# Mutating a helical minibinder against a CoA-binding domain

The starting design was an 81-residue helical minibinder that lay with its second and third helices against its target, a CoA-binding domain-containing protein from Sphaerotilus hippei. The structures and binding effects described here are all model predictions, and experiments might show something different.

The target sequence, which may be one domain of the protein: MPRTVAVVGLSDRASRPSHRVATYLREAGWTVVPVHPLLQTWEGLPCWPDLDQVPVPIDVVDVFRRTEDVLPVARAAVRIGARCLWQQQGVVNTEADRLARAAGLLSVMDRCLLVDHARRLA

The starting binder: SLRRFARRLRRLLRRLRSGEVSAEEAMLRFEDLVEDFIRDFRRRRRRRGRRRPTAEEERERREFVRLLDEFMEEYRAVRRA

In silico complex, binder last:
Amino acid sequence: MPRTVAVVGLSDRASRPSHRVATYLREAGWTVVPVHPLLQTWEGLPCWPDLDQVPVPIDVVDVFRRTEDVLPVARAAVRIGARCLWQQQGVVNTEADRLARAAGLLSVMDRCLLVDHARRLA
Amino acid sequence: SLRRFARRLRRLLRRLRSGEVSAEEAMLRFEDLVEDFIRDFRRRRRRRGRRRPTAEEERERREFVRLLDEFMEEYRAVRRA
Repeated sequence: MPRTVAVVGLSDRASRPSHRVATYLREAGWTVVPVHPLLQTWEGLPCWPDLDQVPVPIDVVDVFRRTEDVLPVARAAVRIGARCLWQQQGVVNTEADRLARAAGLLSVMDRCLLVDHARRLA
Repeated sequence: SLRRFARRLRRLLRRLRSGEVSAEEAMLRFEDLVEDFIRDFRRRRRRRGRRRPTAEEERERREFVRLLDEFMEEYRAVRRA
């Protein structure tokens, strides 16, 4: 089932984890919404400066930010009504996790969405 | 193929355990292997049409998942160290 994912902290460098995961999900049929304060576009898609400006509903907020920068993203994910907060590999902010869970979101830390998607292999 | 994926993954695991590659580098290479396998697996299934998976395909899926879990366990262990 295709989902809509906002990739926060998405890099324009193809070798970076955020770029690889976003590319994978796009090829798997997901709608990818790039979010970065400084990029205007990403791989031909509009890039939004923050979650509050994203004009479509978001299922998953996939976070590639330093741990200390995750909490504001989690607050925004709650504000926009996302269904899931996903903290990527190496990203572990327990306050953000608790905030998201308390607001009713699914919350994942320190996992790679590419790998988890691949496990369902369908 | 699963055999190719497993061979390449075992090679990657040896290099990760020995310290020849960092955990970060190993994860990037691992993701490449996963993408290659999934692309191939989906292509093969499409050629057969949309039918229930064969017993062989189900075994292949289970082994693929086992190998993913093996890599992730080692990756986390090395990163922790």

On the binder's helix 2, Glu31 and Asp32 formed salt bridges with target Arg20, while Ile38 rested against target Tyr24, Ala118 and Leu121. On helix 3, Phe64, Val65, Leu68 and Met72 covered the target's surface from Val115 to Leu121. Binder Asp69 paired with target Arg119, and binder Arg79 with target Asp110.

Each mutation was made on the best design so far, the current lead, and judged against it.

## Tyrosine 75 to alanine

Changing tyrosine 75 to alanine left predicted binding about the same. The tyrosine, on helix 3, had leaned against target Gln89. The alanine design could not be placed reliably, so its contacts were unknown, but the outcome suggested that the ring contributed little. The starting design remained the lead.

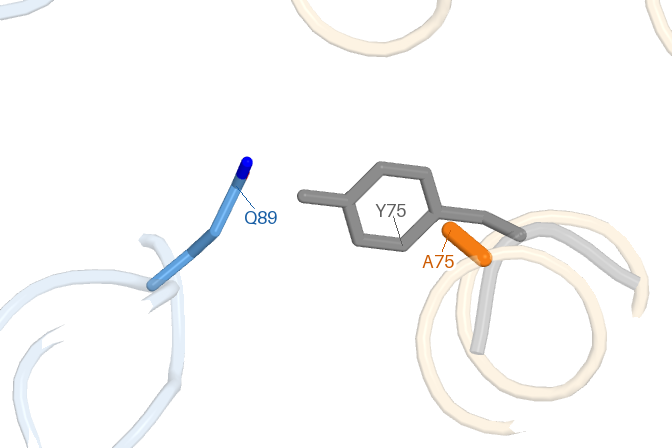
Tyrosine 75 to alanine beside target Gln89, with the old side chain in gray, the new one in orange and the target in blue. In every panel, a dashed line is a polar contact in that particular model; the text follows the consensus of the predictions, so the two can differ.

## Tyrosine 75 to histidine

Mutating tyrosine 75 to histidine gave a comparable predicted binder. Histidine kept the packing against target Gln89 and added a hydrogen bond to it, while binder Arg76 found a salt bridge with target Asp110. These additions did not displace the lead, perhaps because polar contacts often just replace interactions with water.

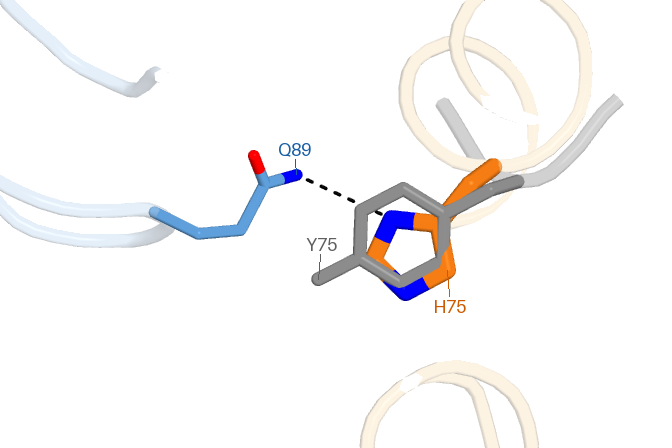
Tyrosine 75 to histidine, next to target Gln89.

## Isoleucine 38 to alanine

Isoleucine 38 to alanine produced a better predicted binder. On helix 2, the isoleucine had touched target Tyr24, Ala118 and Leu121, whereas alanine reached only Tyr24. Its neighbors made new contacts: binder Val34 with target Leu114, binder Glu31 with target Cys112, and binder Arg42 through a hydrogen bond to target Tyr24.

There were losses too, including binder Met72's packing against target Val115. On balance, the smaller side chain may have let the helix settle more comfortably. This design became the current lead, and Ala38 was carried forward.

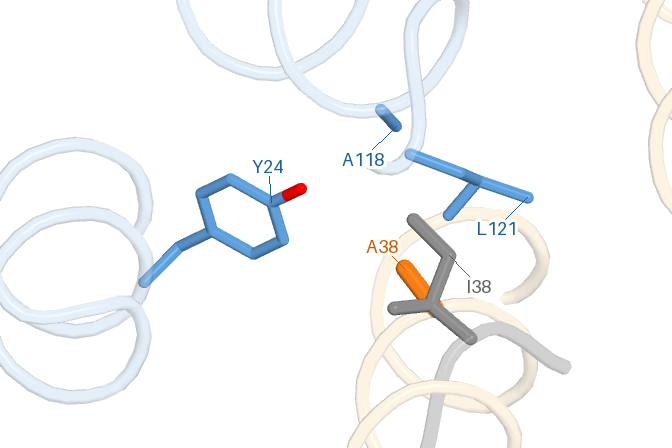
Isoleucine 38 to alanine, with target Tyr24, Ala118 and Leu121.

## Glutamate 20 to arginine

Switching the binder's glutamate 20 to arginine made no appreciable difference to expected binding. Neither side chain held a lasting contact with the target from this loop position, which probably explained why reversing the charge mattered so little. Elsewhere, binder Glu35 traded packing against target Tyr24 for a salt bridge with target Arg20. The mutation was not kept.

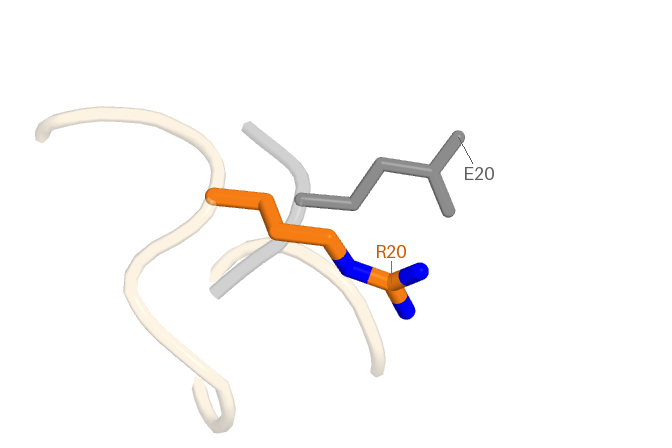
Glutamate 20 to arginine on the binder, with no target residue near enough to show.

## Tyrosine 75 to leucine

With tyrosine 75 changed to leucine, the design was expected to bind about as well as the current lead, which stayed in place. In that lead, the tyrosine both packed against target Gln89 and hydrogen bonded to it. Leucine only grazed it. Together with alanine and histidine, this suggested a tolerant position that needed neither a ring nor a hydrogen bond.

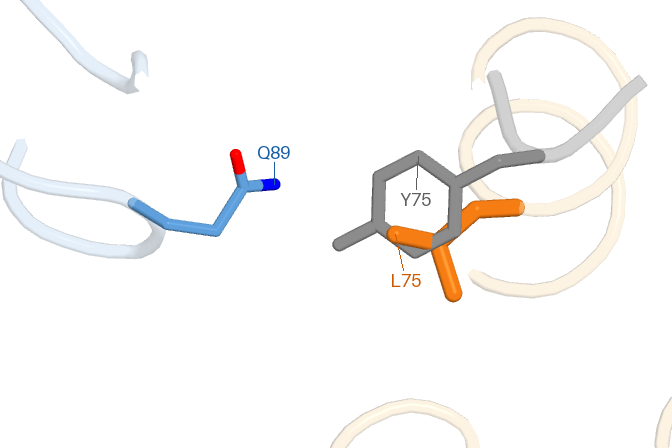
Tyrosine 75 to leucine, alongside target Gln89.

## Arginine 42 to tyrosine

Arginine 42 to tyrosine made a poorer predicted binder and was dropped. From helix 2, the arginine had hydrogen bonded to target Tyr24 and lain against both Tyr24 and Ala28. No dependable pose emerged for the tyrosine design. A rigid ring may have been a poor substitute for a flexible chain with a charged tip.

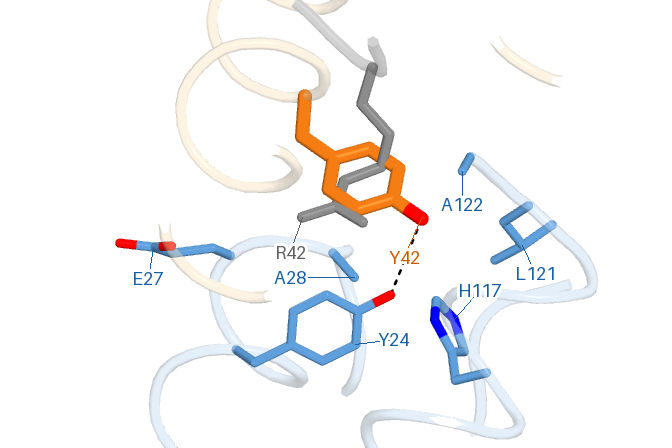
Arginine 42 to tyrosine, among target Tyr24, Glu27, Ala28, His117, Leu121 and Ala122.

## Leucine 68 to lysine

The design that changed leucine 68 to lysine was expected to be a far weaker binder. The leucine, on helix 3, had packed against target Arg119, and the variant's placement was uncertain. A likely explanation was that leucine suited the hydrocarbon stem of the arginine, while lysine brought a positive charge close to another. Leu68 stayed.

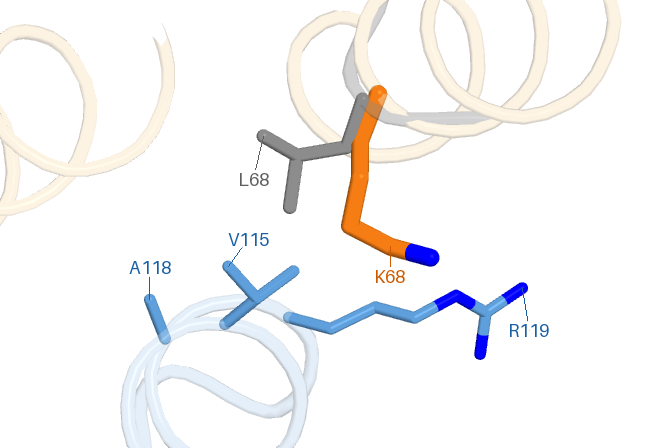
Leucine 68 to lysine, overlaid on the earlier design's pose, with target Val115, Ala118 and Arg119.

## Phenylalanine 64 to tyrosine

Predicted binding held steady when phenylalanine 64 was mutated to tyrosine. This helix 3 ring had rested on target Ala118 and Leu121. Tyrosine preserved that packing, reached target Arg119 and hydrogen bonded to the backbone of Ala118. Helix 2 both gained and lost contacts, with binder Ala38 leaving target Tyr24, so the changes may have canceled out. The lead kept its phenylalanine.

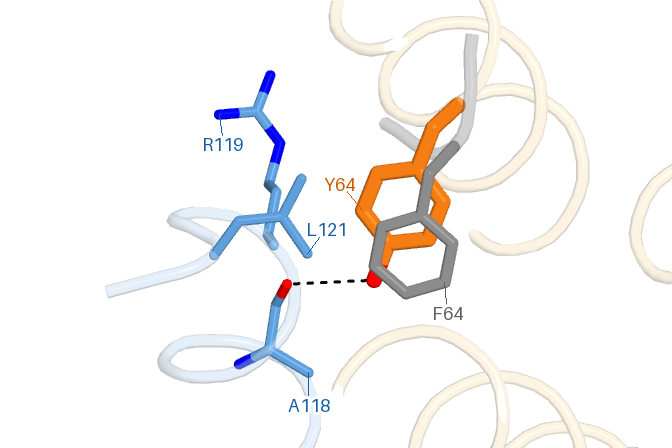
Phenylalanine 64 to tyrosine, with target Ala118, Arg119 and Leu121.

## Phenylalanine 37 to methionine

Phenylalanine 37 to methionine yielded a poorer predicted binder. The phenylalanine, on helix 2, had only brushed target Leu121, while methionine packed against both Ala118 and Leu121, so the direct contacts did not explain the decline. The ring may have helped to support the binder's own fold, and it was retained.

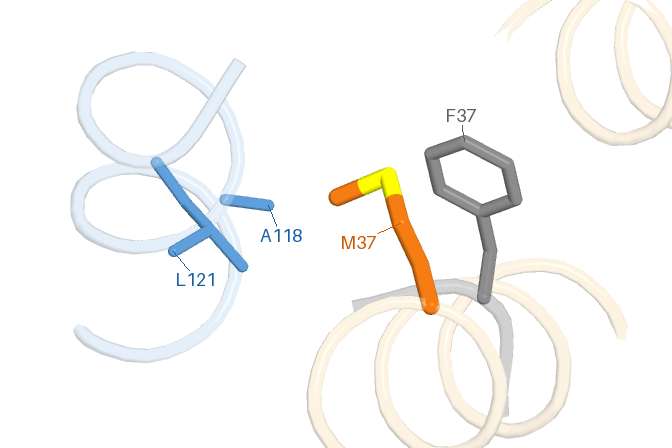
Phenylalanine 37 to methionine, near target Ala118 and Leu121.

## Arginine 61 to tyrosine

Changing arginine 61 to tyrosine gave a much poorer predicted binder, and the lead was unchanged. The arginine had reached from helix 3 to lie against target Leu121, near the end of the target chain. The variant had no trustworthy pose, leaving the cause open, though a bulky ring may have fitted badly where arginine could bend.

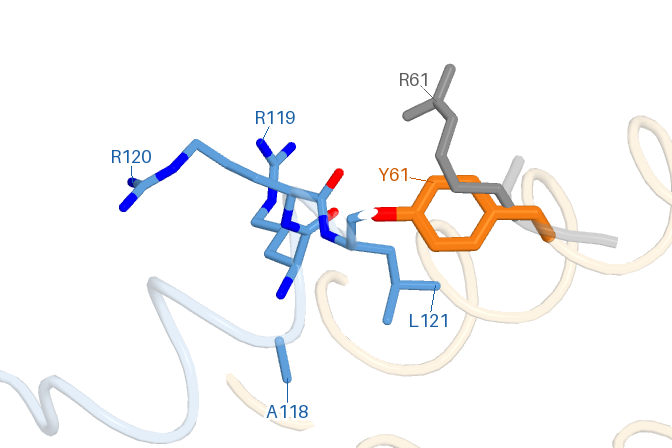
Arginine 61 to tyrosine, overlaid on the earlier design's pose, with target Ala118, Arg119, Arg120 and Leu121.

## Alanine 38 to leucine

With alanine 38 mutated to leucine, the design was expected to be a weaker binder. Leucine kept the contact with target Tyr24 and extended to Ala118 and Ala122, but binder Glu35 and Arg42 lost their packing against that tyrosine. As with the original isoleucine, extra bulk here seemed to come at the neighbors' expense. Ala38 remained.

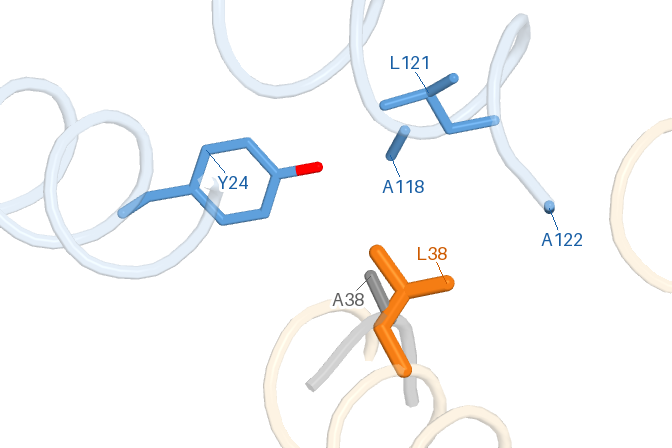
Alanine 38 to leucine, with target Tyr24, Ala118, Leu121 and Ala122.

## Alanine 38 to asparagine

Alanine 38 to asparagine resulted in a far poorer predicted binder and was discarded. Alanine's methyl group had sat against target Tyr24, while the asparagine design could not be positioned with confidence. An amide is costly to bury without hydrogen-bond partners, so the substitutions at this site pointed to a preference for something both small and nonpolar.

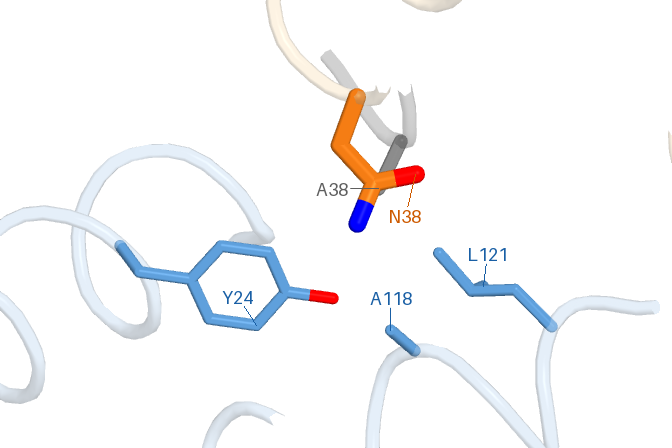
Alanine 38 to asparagine, beside target Tyr24, Ala118 and Leu121.

## Glutamate 35 to isoleucine

Mutating glutamate 35 to isoleucine made a far better predicted binder. The glutamate, on helix 2, had lain against target Tyr24 with its negative charge close to that of target Glu27. Isoleucine packed against target Leu114 instead. Binder Arg42 also left target Tyr24 to form a salt bridge with Glu27, and binder Phe41 reached target Ala122.

The gain plausibly came from removing a repulsion while giving a hydrophobic patch a matching partner. The design with Ile35 and Ala38 became the current lead.

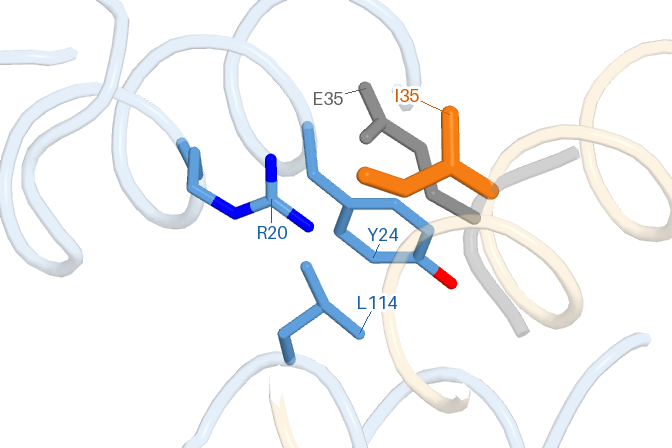
Glutamate 35 to isoleucine, with target Arg20, Tyr24 and Leu114.

## Arginine 61 to alanine

Arginine 61 to alanine was expected to give a weaker binder. In the current lead, the arginine only skimmed target Leu121. Alanine touched target Ala122, but binder Phe41 and Arg45 lost their contacts with that residue. Since tyrosine had also fared poorly, Arg61 may have helped to position its surroundings despite making little direct contact. It was kept.

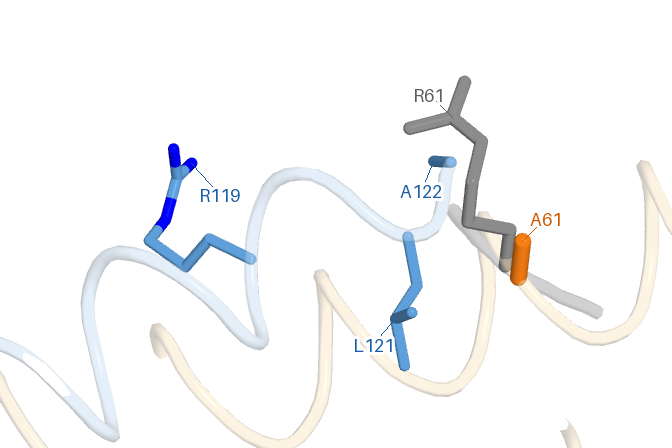
Arginine 61 to alanine, near target Arg119, Leu121 and Ala122.

## Aspartate 69 to phenylalanine

Changing aspartate 69 to phenylalanine produced a much poorer predicted binder. On helix 3, the aspartate had formed a salt bridge with target Arg119. Phenylalanine still lay against the arginine but could not balance its charge, and binder Leu68 lost contact with target Val115. The charge pair appeared to be worth far more than the ring's packing, and Asp69 stayed.

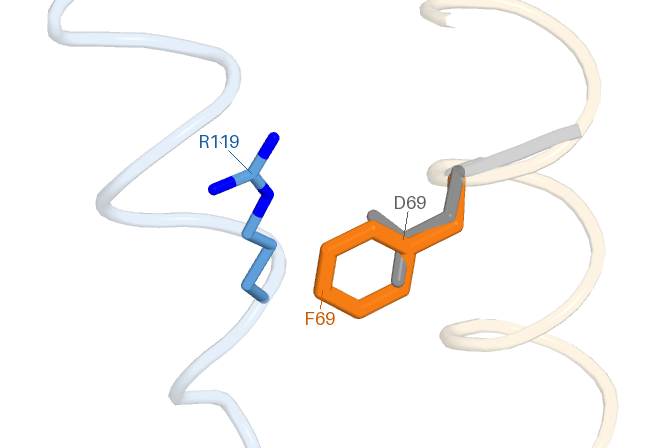
Aspartate 69 to phenylalanine, next to target Arg119.

## Isoleucine 35 to tyrosine

Isoleucine 35 to tyrosine gave a predicted binder on a par with the current lead. Tyrosine kept the contact with target Leu114, spread across target Arg20, Thr23 and Tyr24, and hydrogen bonded to target Glu27. Binder Arg42, however, lost its salt bridge to that glutamate.

That such different shapes performed alike suggested that the main need was an uncharged side chain able to reach target Leu114. The lead retained Ile35.

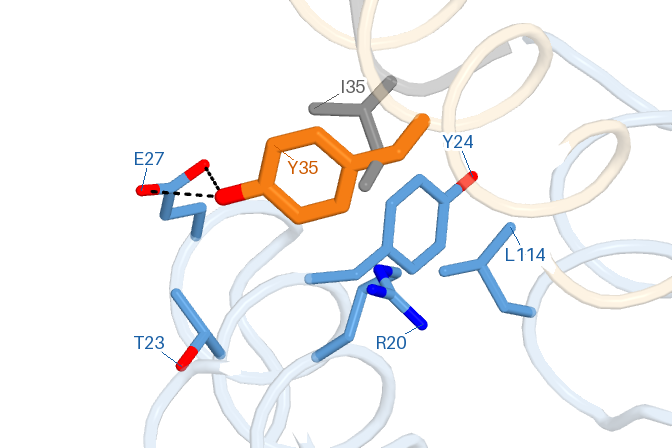
Isoleucine 35 to tyrosine, among target Arg20, Thr23, Tyr24, Glu27 and Leu114.

## Arginine 45 to threonine

The design that changed arginine 45 to threonine was a poorer predicted binder and was set aside. From helix 2, the arginine had hydrogen bonded to the backbone of target Ala122. Threonine made no persistent contact, probably because it was too short. New packing between binder Phe64 and target Leu121 did not appear to compensate.

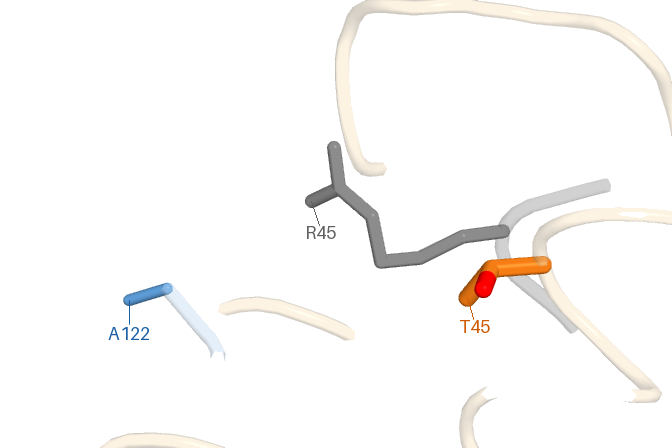
Arginine 45 to threonine, with target Ala122.

## Arginine 45 to isoleucine

With arginine 45 mutated to isoleucine, a weaker binder was expected. The hydrogen bond to the backbone of target Ala122 disappeared, isoleucine found no stable partner, and the other contacts were unchanged. Polar and nonpolar replacements had both fallen short, implying that arginine's long reach and hydrogen-bonding tip mattered. Arg45 remained in the lead.

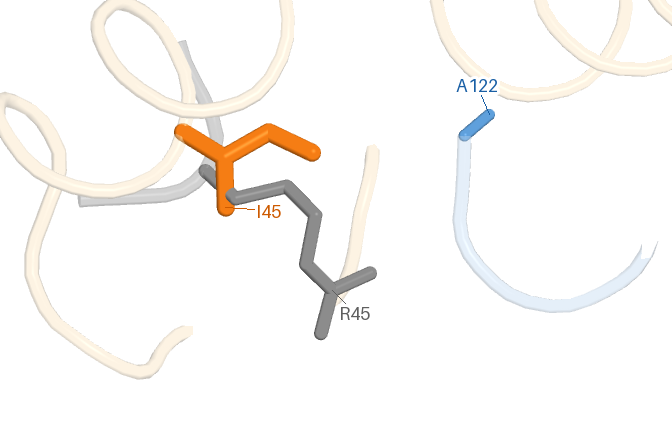
Arginine 45 to isoleucine, with target Ala122.

## Leucine 28 to asparagine

Changing the binder's leucine 28 to asparagine gave a design expected to be a stronger binder. At this helix 2 position, leucine had engaged target Arg20 through a backbone hydrogen bond. Asparagine both hydrogen bonded to that arginine and packed against it. Binder Ile35 also gained contact with target Arg20 and Tyr24, although binder Leu68 left target Val115.

A compact amide probably suited the charged arginine better than a hydrocarbon did. Asn28 joined the lead.

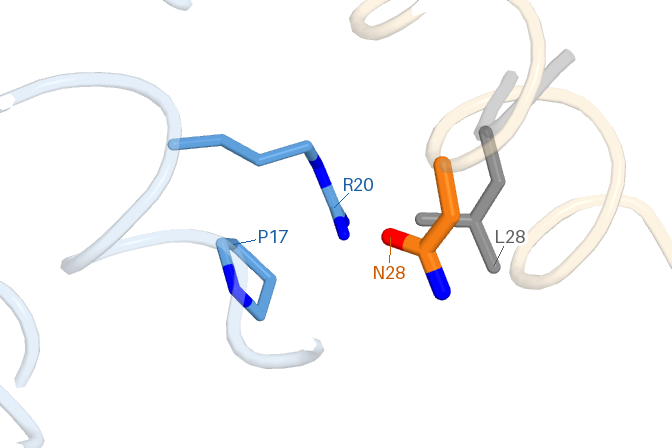
Leucine 28 to asparagine, beside target Pro17 and Arg20.

## The design with Asn28, Ile35 and Ala38

The best design overall combined isoleucine 38 to alanine, glutamate 35 to isoleucine and leucine 28 to asparagine, all along one face of helix 2. It was a far better predicted binder than the starting design, and its interface was modeled with confidence.

The final sequence: SLRRFARRLRRLLRRLRSGEVSAEEAMNRFEDLVIDFARDFRRRRRRRGRRRPTAEEERERREFVRLLDEFMEEYRAVRRA

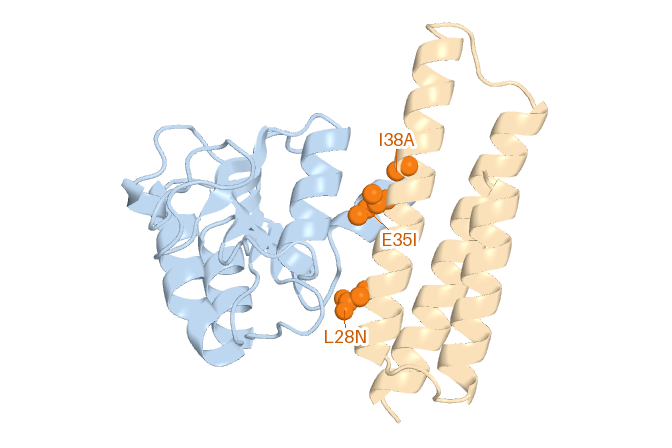
The whole final complex, with the target in pale blue, the binder in pale orange and the side chains that differ from the start as orange spheres.

## What this target wants from a binder

Along helix 2, the predictions favored polar partners for target Arg20, supplied by binder Asn28 and the unmutated Glu31 and Asp32. Position 35 did best with an uncharged side chain, isoleucine or tyrosine, against target Leu114, and position 38 with a small, nonpolar alanine against target Tyr24. Farther along, long positive side chains were preferred. In the final design, binder Arg42 joined Arg39 in pairing with target Glu27, and binder Arg45 reached the backbone of target Ala122.

On helix 3, the predictions favored meeting target Arg119 with both hydrophobic packing from Leu68 and a negative charge from Asp69. Either phenylalanine or tyrosine served at position 64, over target Ala118. Binder Arg61 and Phe37 were worth keeping despite their sparse contacts, whereas position 75 and loop position 20 tolerated the changes tried.

The predictions argued against an acid near target Glu27, a lysine at position 68 beside target Arg119, a bulky or polar residue at position 38, and giving up the charged side chains at 42, 45, 61 or 69. Touching more of the target was not enough to improve predicted binding, which seemed to depend more on matching the local charge and leaving room for neighboring residues to fit.